Interviewer: The target is a bacterial DNA-binding transcriptional regulator of the IclR family.

Its sequence is: MASAERASGLRDTVPVGAILPMTAGSAAQVLLAWEPPEAVMPLLPRCKFTGKTLAEVRRRGWAQSVAERELGVASVSAPIRDRTGRVIASISVSGPIERLGKRPGDRHAMAVVRAGQRLSGL

The starting binder is: MEEIELDMDNVDYDKLEGQPGYLELFIPLFEGPPDDFPKMIYISHNELKKLKKKEIKELIKKFRKEYKEYLKENQ

Modelled complex:
């Protein structure tokens, strides 16, 4: 079971689900892909993805994963950016592999990217 | 469905109720004590569907503001 920890003060004022480490899943890939390499390289031994994975995310603008964070689950993620272009959040679509496929980005990447763009410019 | 328009108001994942992994939002918490591993706040579909698009944007702004203050206090 992934370690889940709630931010108690933030929970009193905003709806939050859990606090998760950036070790697995397409959202973690999105959040780390545009961070400086010197900050990310030491983290990679604990991640289920690689520097090559993150390079692909930077090149195409979205991430996908299958069974990284949770067995049987596929996901696609895209960045939400502030006005300077900095990634400040990730918007994701997740679901059973049977529904989303083993390469869920083939069908859903553009829609998820557009959703991220609509939430951007904060 | 070859492509879907993922507007927060227009996503058709209602038939996935009871399954993990509809629309989800992740907000980074990169900083902590030295050597702490970066974390992210996970906001599930069940929480997101209670929020309109404007409220989701305000949520991200609120976490970012509080996070920036946390970083300043821990420099």

Designer: All structures and binding effects here are predicted by computation, not measured.

Interviewer: What do the binder mutations L25V and E47P do?

Designer: The variant ranks far worse than the start, our reference. Binder L25 grazes target I80, A89 and S90, whereas V25 brushes target G17 in a different pose. Position 47 has no steady contact either way, though proline may disrupt its helix.

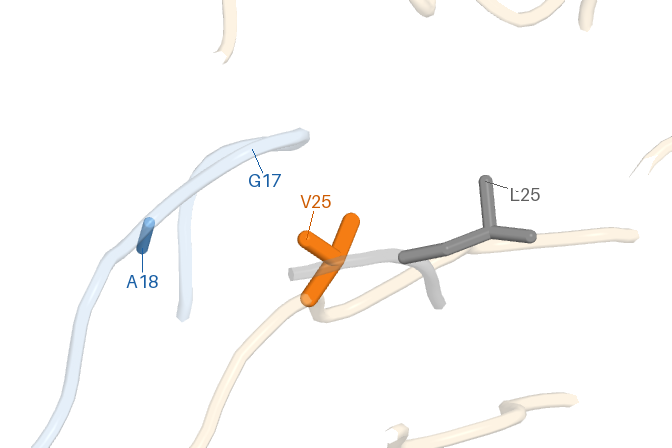
L25V near target G17 and A18, binders overlaid, with the old side chain gray, the new one orange and target residues blue. Only one of the repeated predictions is pictured each time, with dashes for its possible hydrogen bonds; the text goes by what most predictions agree on, which may be fewer bonds.

Interviewer: What about E3P?

Designer: Predicted binding is essentially unchanged, so the reference stays. This loop position loses a faint contact with target M110, which appears dispensable, while binder F26 gains packing against target R69.

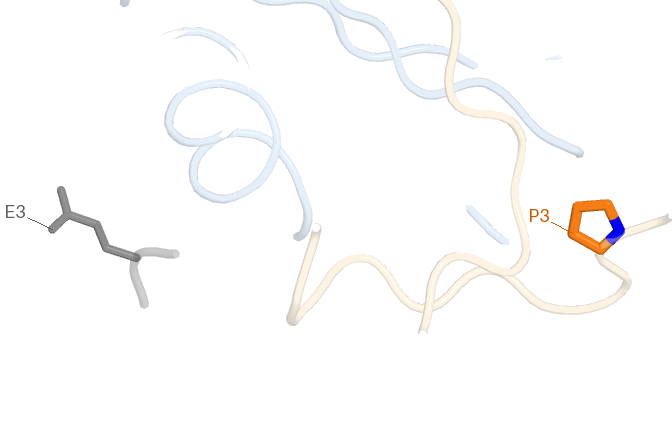
E3P, binders overlaid, with no target residue close enough to draw.

Interviewer: And I27Y with M40V?

Designer: The modelled interaction gets much weaker. M40, on the binder's second strand, pairs its backbone with target L20 and nestles against L20, M22, A28 and L31. In the new pose, V40 pairs with target S92, and Y27 loses the isoleucine's light contact with target I88 and A89. Valine may be too short for methionine's hydrophobic patch, but either mutation could be responsible.

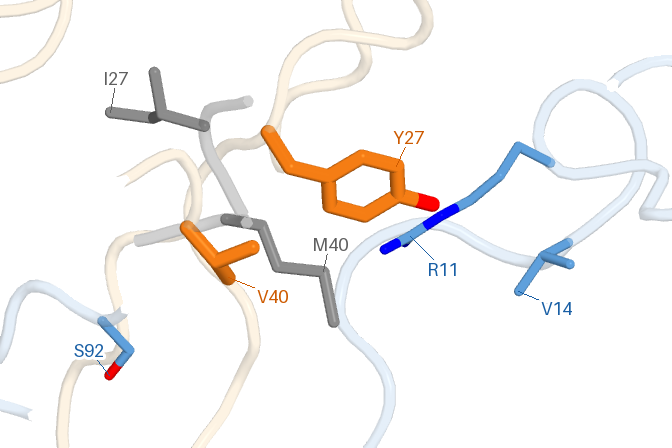
M40V and I27Y, binders overlaid, with target R11, V14 and S92.

Interviewer: How do E5K and D12E fare?

Designer: They score below the reference. Neither original loop residue touches the target steadily. Afterward the binder sits differently and E12 skims target I19, which does little to explain the loss.

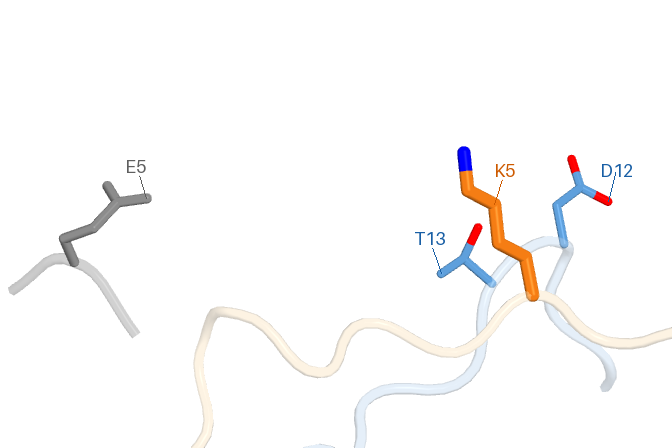
E5K, binders overlaid, with target D12 and T13.

Interviewer: What happens with M8W and L16D?

Designer: They rank about level and aren't kept. The larger loop residue W8 retains target L119 and adds I91, while D16, in the first helix, loses light contacts with target S94 and R99. The effects may cancel, or both be small.

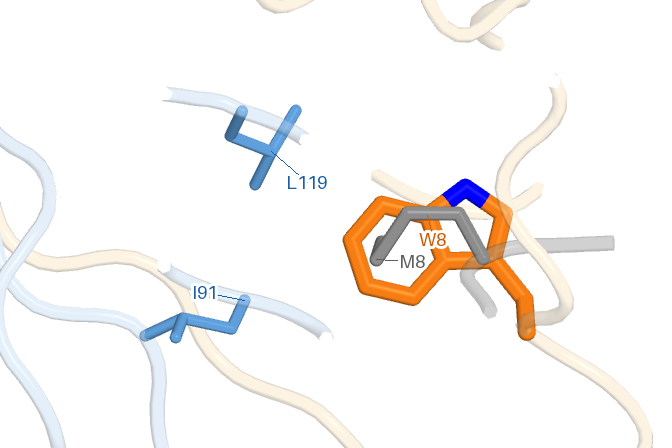
M8W with target I91 and L119.

Interviewer: And R64Q alone?

Designer: Predicted binding is about the same, so R64 stays. In the binder's third helix, it rests on target I88, near the likewise positive target R86. Glutamine removes that charge but loosens the packing, possibly an even trade.

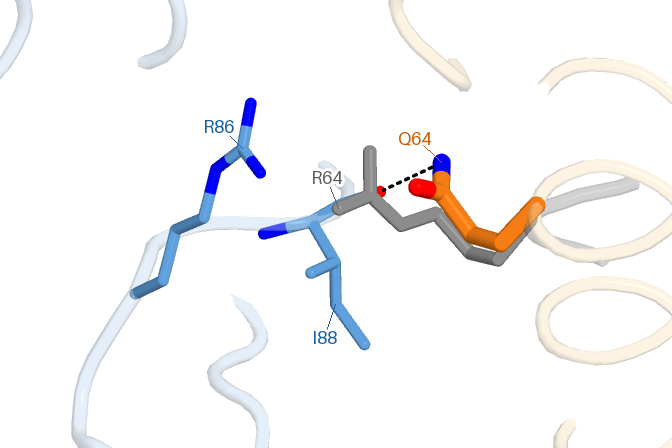
R64Q with target R86 and I88.

Interviewer: What about E47H with K53A?

Designer: Predicted binding is improved, making this the reference. H47, in the second helix, gains a slight touch on target P15, while A53 keeps little of the lysine's packing on target L119. Elsewhere, binder P20 gains target V93 and H108, and binder Y67 gains target L10. Removing a positive charge near target R118 might help, but neither mutation is isolated.

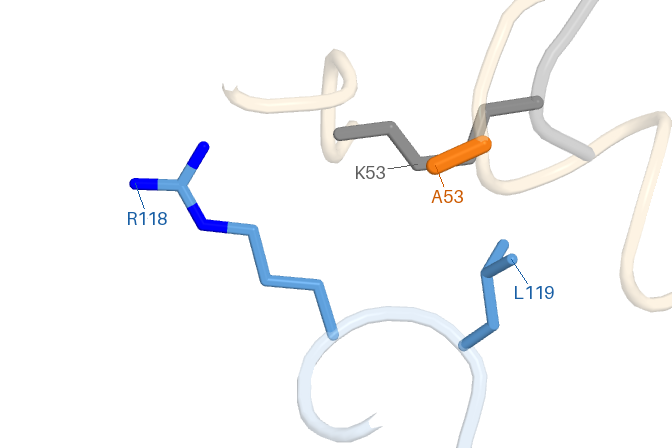
K53A with target R118 and L119.

Interviewer: How do K39I and Y42R compare?

Designer: They are predicted to destabilize the complex greatly. On the second strand, K39 lies against target I19 and L20, and Y42 makes backbone hydrogen bonds with target G17 and A18. The altered pose puts I39 on target R99 and L100, and R42 on target S92 and S94, near the like charge of target R69. The strand loses its original partner.

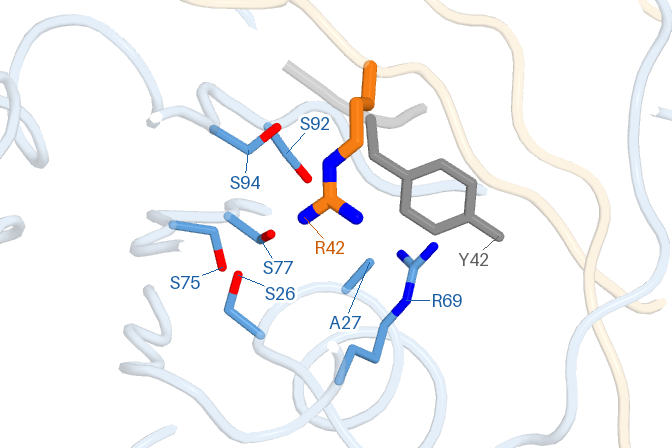
Y42R, binders overlaid, with target R69, S92 and S94.

Interviewer: What does F30W do?

Designer: It scores about level and isn't adopted. Both loop aromatics contact target M22 and E35, with tryptophan exchanging L32 for L31, so extra bulk seems to add little. Binder K57 also loses its hydrogen bond to the backbone of target S120.

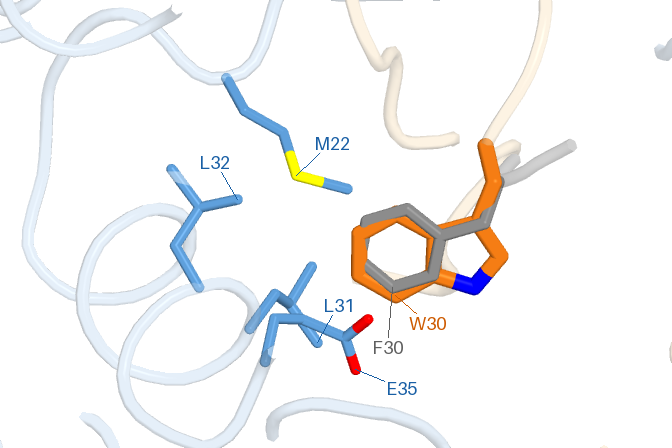
F30W with target M22, L31, L32 and E35.

Interviewer: And K57E with K61R?

Designer: The modelled interaction gets weaker. Both third-helix lysines lean on target L122, and K57 also reaches target L119 and bonds to S120. E57 keeps only L122, and R61 has no steady contact. Lysine's long carbon chain may suit these leucines.

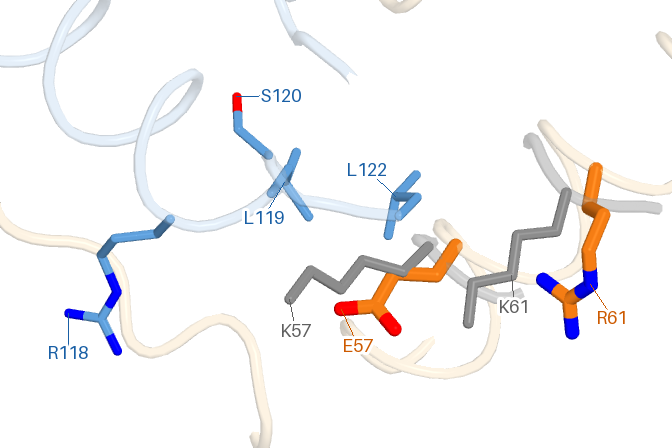
K57E and K61R with target R118, L119, S120 and L122.

Interviewer: What about P28L with K39I?

Designer: This variant ranks worse. In a changed pose, binder position 28 leaves target L31 and I88 to graze R11 and V16, and position 39 trades target I19 and L20 for I91. Both variants containing K39I lose, which casts suspicion on it without isolating it.

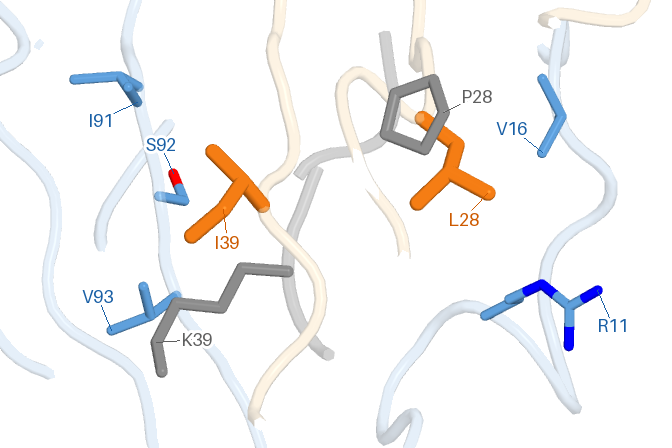
K39I and P28L, binders overlaid, with target R11, V16 and I91.

Interviewer: And P28G with F30L?

Designer: The pair is predicted to stabilize the complex and joins the reference. G28 exchanges proline's packing on target L31 and I88 for a backbone hydrogen bond with I88. Glycine has the amide hydrogen that proline lacks, which may extend the first strand's pairing. L30 keeps target M22 and swaps L32 and E35 for R86. Elsewhere, binder Y22 gains packing on target S94 and G95, while binder Y67 and Y70 leave target L10. The credit can't be divided between the mutations.

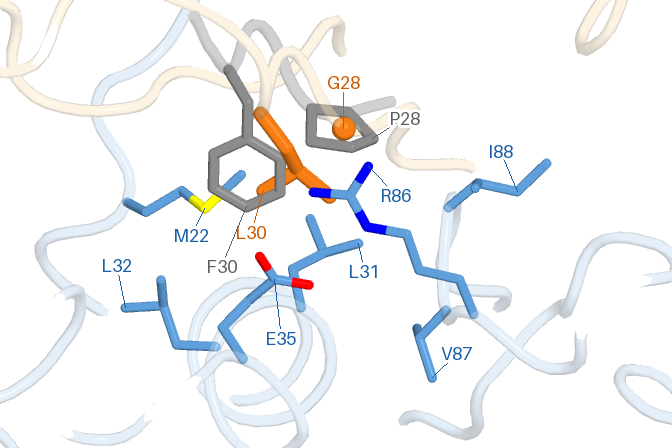
F30L and P28G with target M22, L31, R86 and I88.

Interviewer: How do I27L and P38M do?

Designer: Predicted binding is sharply reduced. Binder P38 bonds to the backbone of target M22 and sits against M22 and L43. With the binder repositioned, M38 pairs with target S94, and position 27's light contacts move from target I88 and A89 to D12, T13 and V14. Proline's rigidity may shape the loop leading into the second strand.

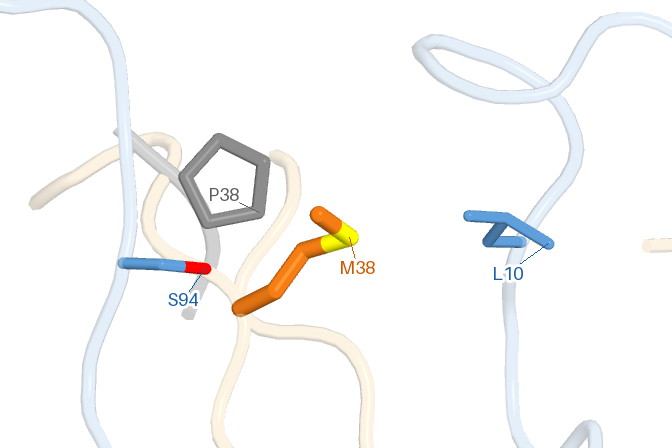
P38M, binders overlaid, with target L10 and S94.

Interviewer: What comes of M40P with H47L?

Designer: They score far below the reference, and the pose shifts. P40 keeps target M22 and L31 but loses A28 and L20, including the backbone bond, plausibly because proline cannot donate one. L47 loses the histidine's contact with target V16. Like valine earlier, proline also lacks methionine's reach.

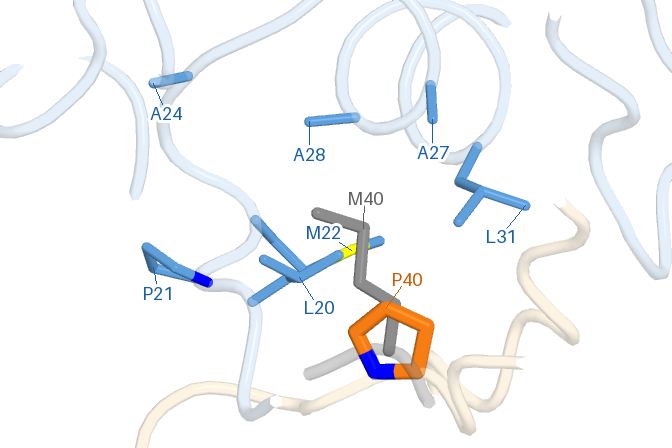
M40P with target L20, M22, A28 and L31.

Interviewer: And E17K with L25G?

Designer: That ranks far worse. Position 17 has no steady contact before or after, but G25 pairs with target G17 and A18 in another pose, away from leucine's place by target I80, A89 and S90. Both variants that shrink L25 change pose, so it may support the binder's fold, though each carries a second mutation.

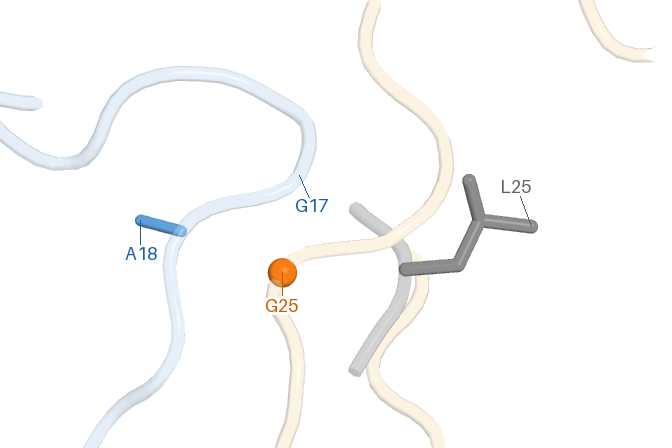
L25G, binders overlaid, with target G17 and A18.

Interviewer: What about H45K and N46I?

Designer: The modelled interaction becomes far weaker. Neither second-helix position has a steady contact in the reference. In a different arrangement, K45 touches target A27 and bonds to S90 and S92, while I46 brushes target I88 and A89. These contacts probably come at the expense of the binder's first strand, which normally lies there.

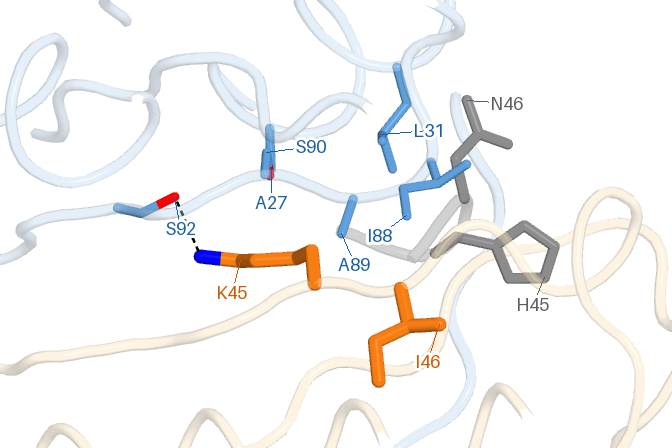
H45K and N46I, binders overlaid, with target A27, I88, S90 and S92.

Interviewer: How about Q19D with G28S?

Designer: Predicted binding is greatly reduced. Position 19 still lacks steady contact, and S28 loses the bond to target I88, merely skimming V16 in a new pose. Serine and leucine both have an amide hydrogen, so glycine's small size or flexibility may matter too, although accompanying mutations cloud the comparison.

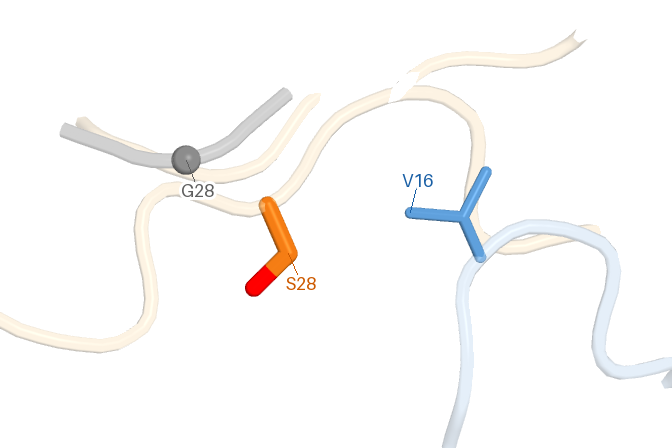
G28S, binders overlaid, with target V16.

Interviewer: What does P20G do?

Designer: It scores above the reference and is kept. In the loop before the first strand, proline presses on target L100 and H108, whereas glycine only grazes target S94, G95, P96, R99 and L100. Binder G18 gains a backbone hydrogen bond to target R99, although binder E5 loses its salt bridge with target R114. A more flexible loop may settle better here.

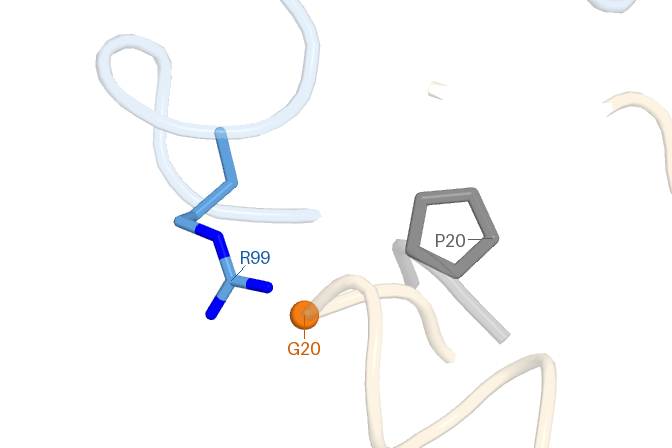
P20G, binders overlaid, with target R99.

Interviewer: Which design ranks best overall?

Designer: The one carrying P20G, P28G, F30L, E47H and K53A. It ranks far better than the start, and its interface is predicted with confidence.

Its sequence is: MEEIELDMDNVDYDKLEGQGGYLELFIGLLEGPPDDFPKMIYISHNHLKKLKAKEIKELIKKFRKEYKEYLKENQ

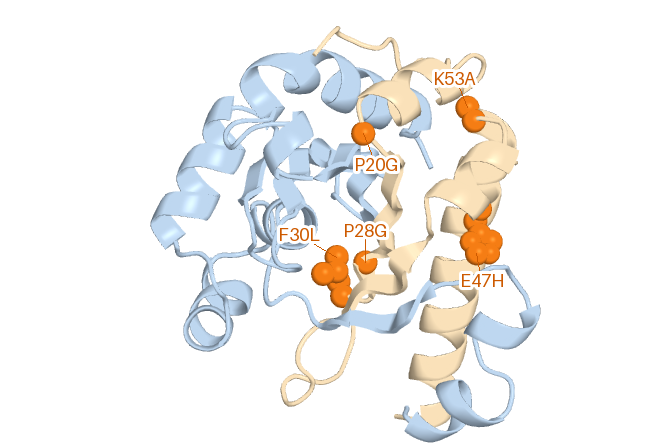
The final complex, with the target pale blue, the binder pale orange and side chains that differ from the start as orange spheres.

Interviewer: What does this target want from a binder?

Designer: The predictions favor two strands paired to the target's backbone. Binder Y22, E24, F26 and G28 follow target S94, S92, S90 and I88, while binder P38, M40 and Y42 follow target M22, L20, A18 and G17.

Around them, they favor hydrophobic packing: a long, flexible methionine at binder position 40, aromatic F37 against target P21 and L43, and binder I56, I60 and the lysine chains at 57 and 61 over target L119 and L122. Acidic binder residues D9, E24 and E31 meet target R118, R69 and R86, respectively.

Glycine is favored at binder position 20, as are G28 with L30 and H47 with A53, taken as pairs. Tryptophan at 8 or 30 shows no predicted advantage. The paired variants argue against shrinking L25 or M40, replacing P38, K39, Y42 or the H45 and N46 pair, and putting proline at 40 or 47, since all accompany a displaced binder and weaker predicted binding.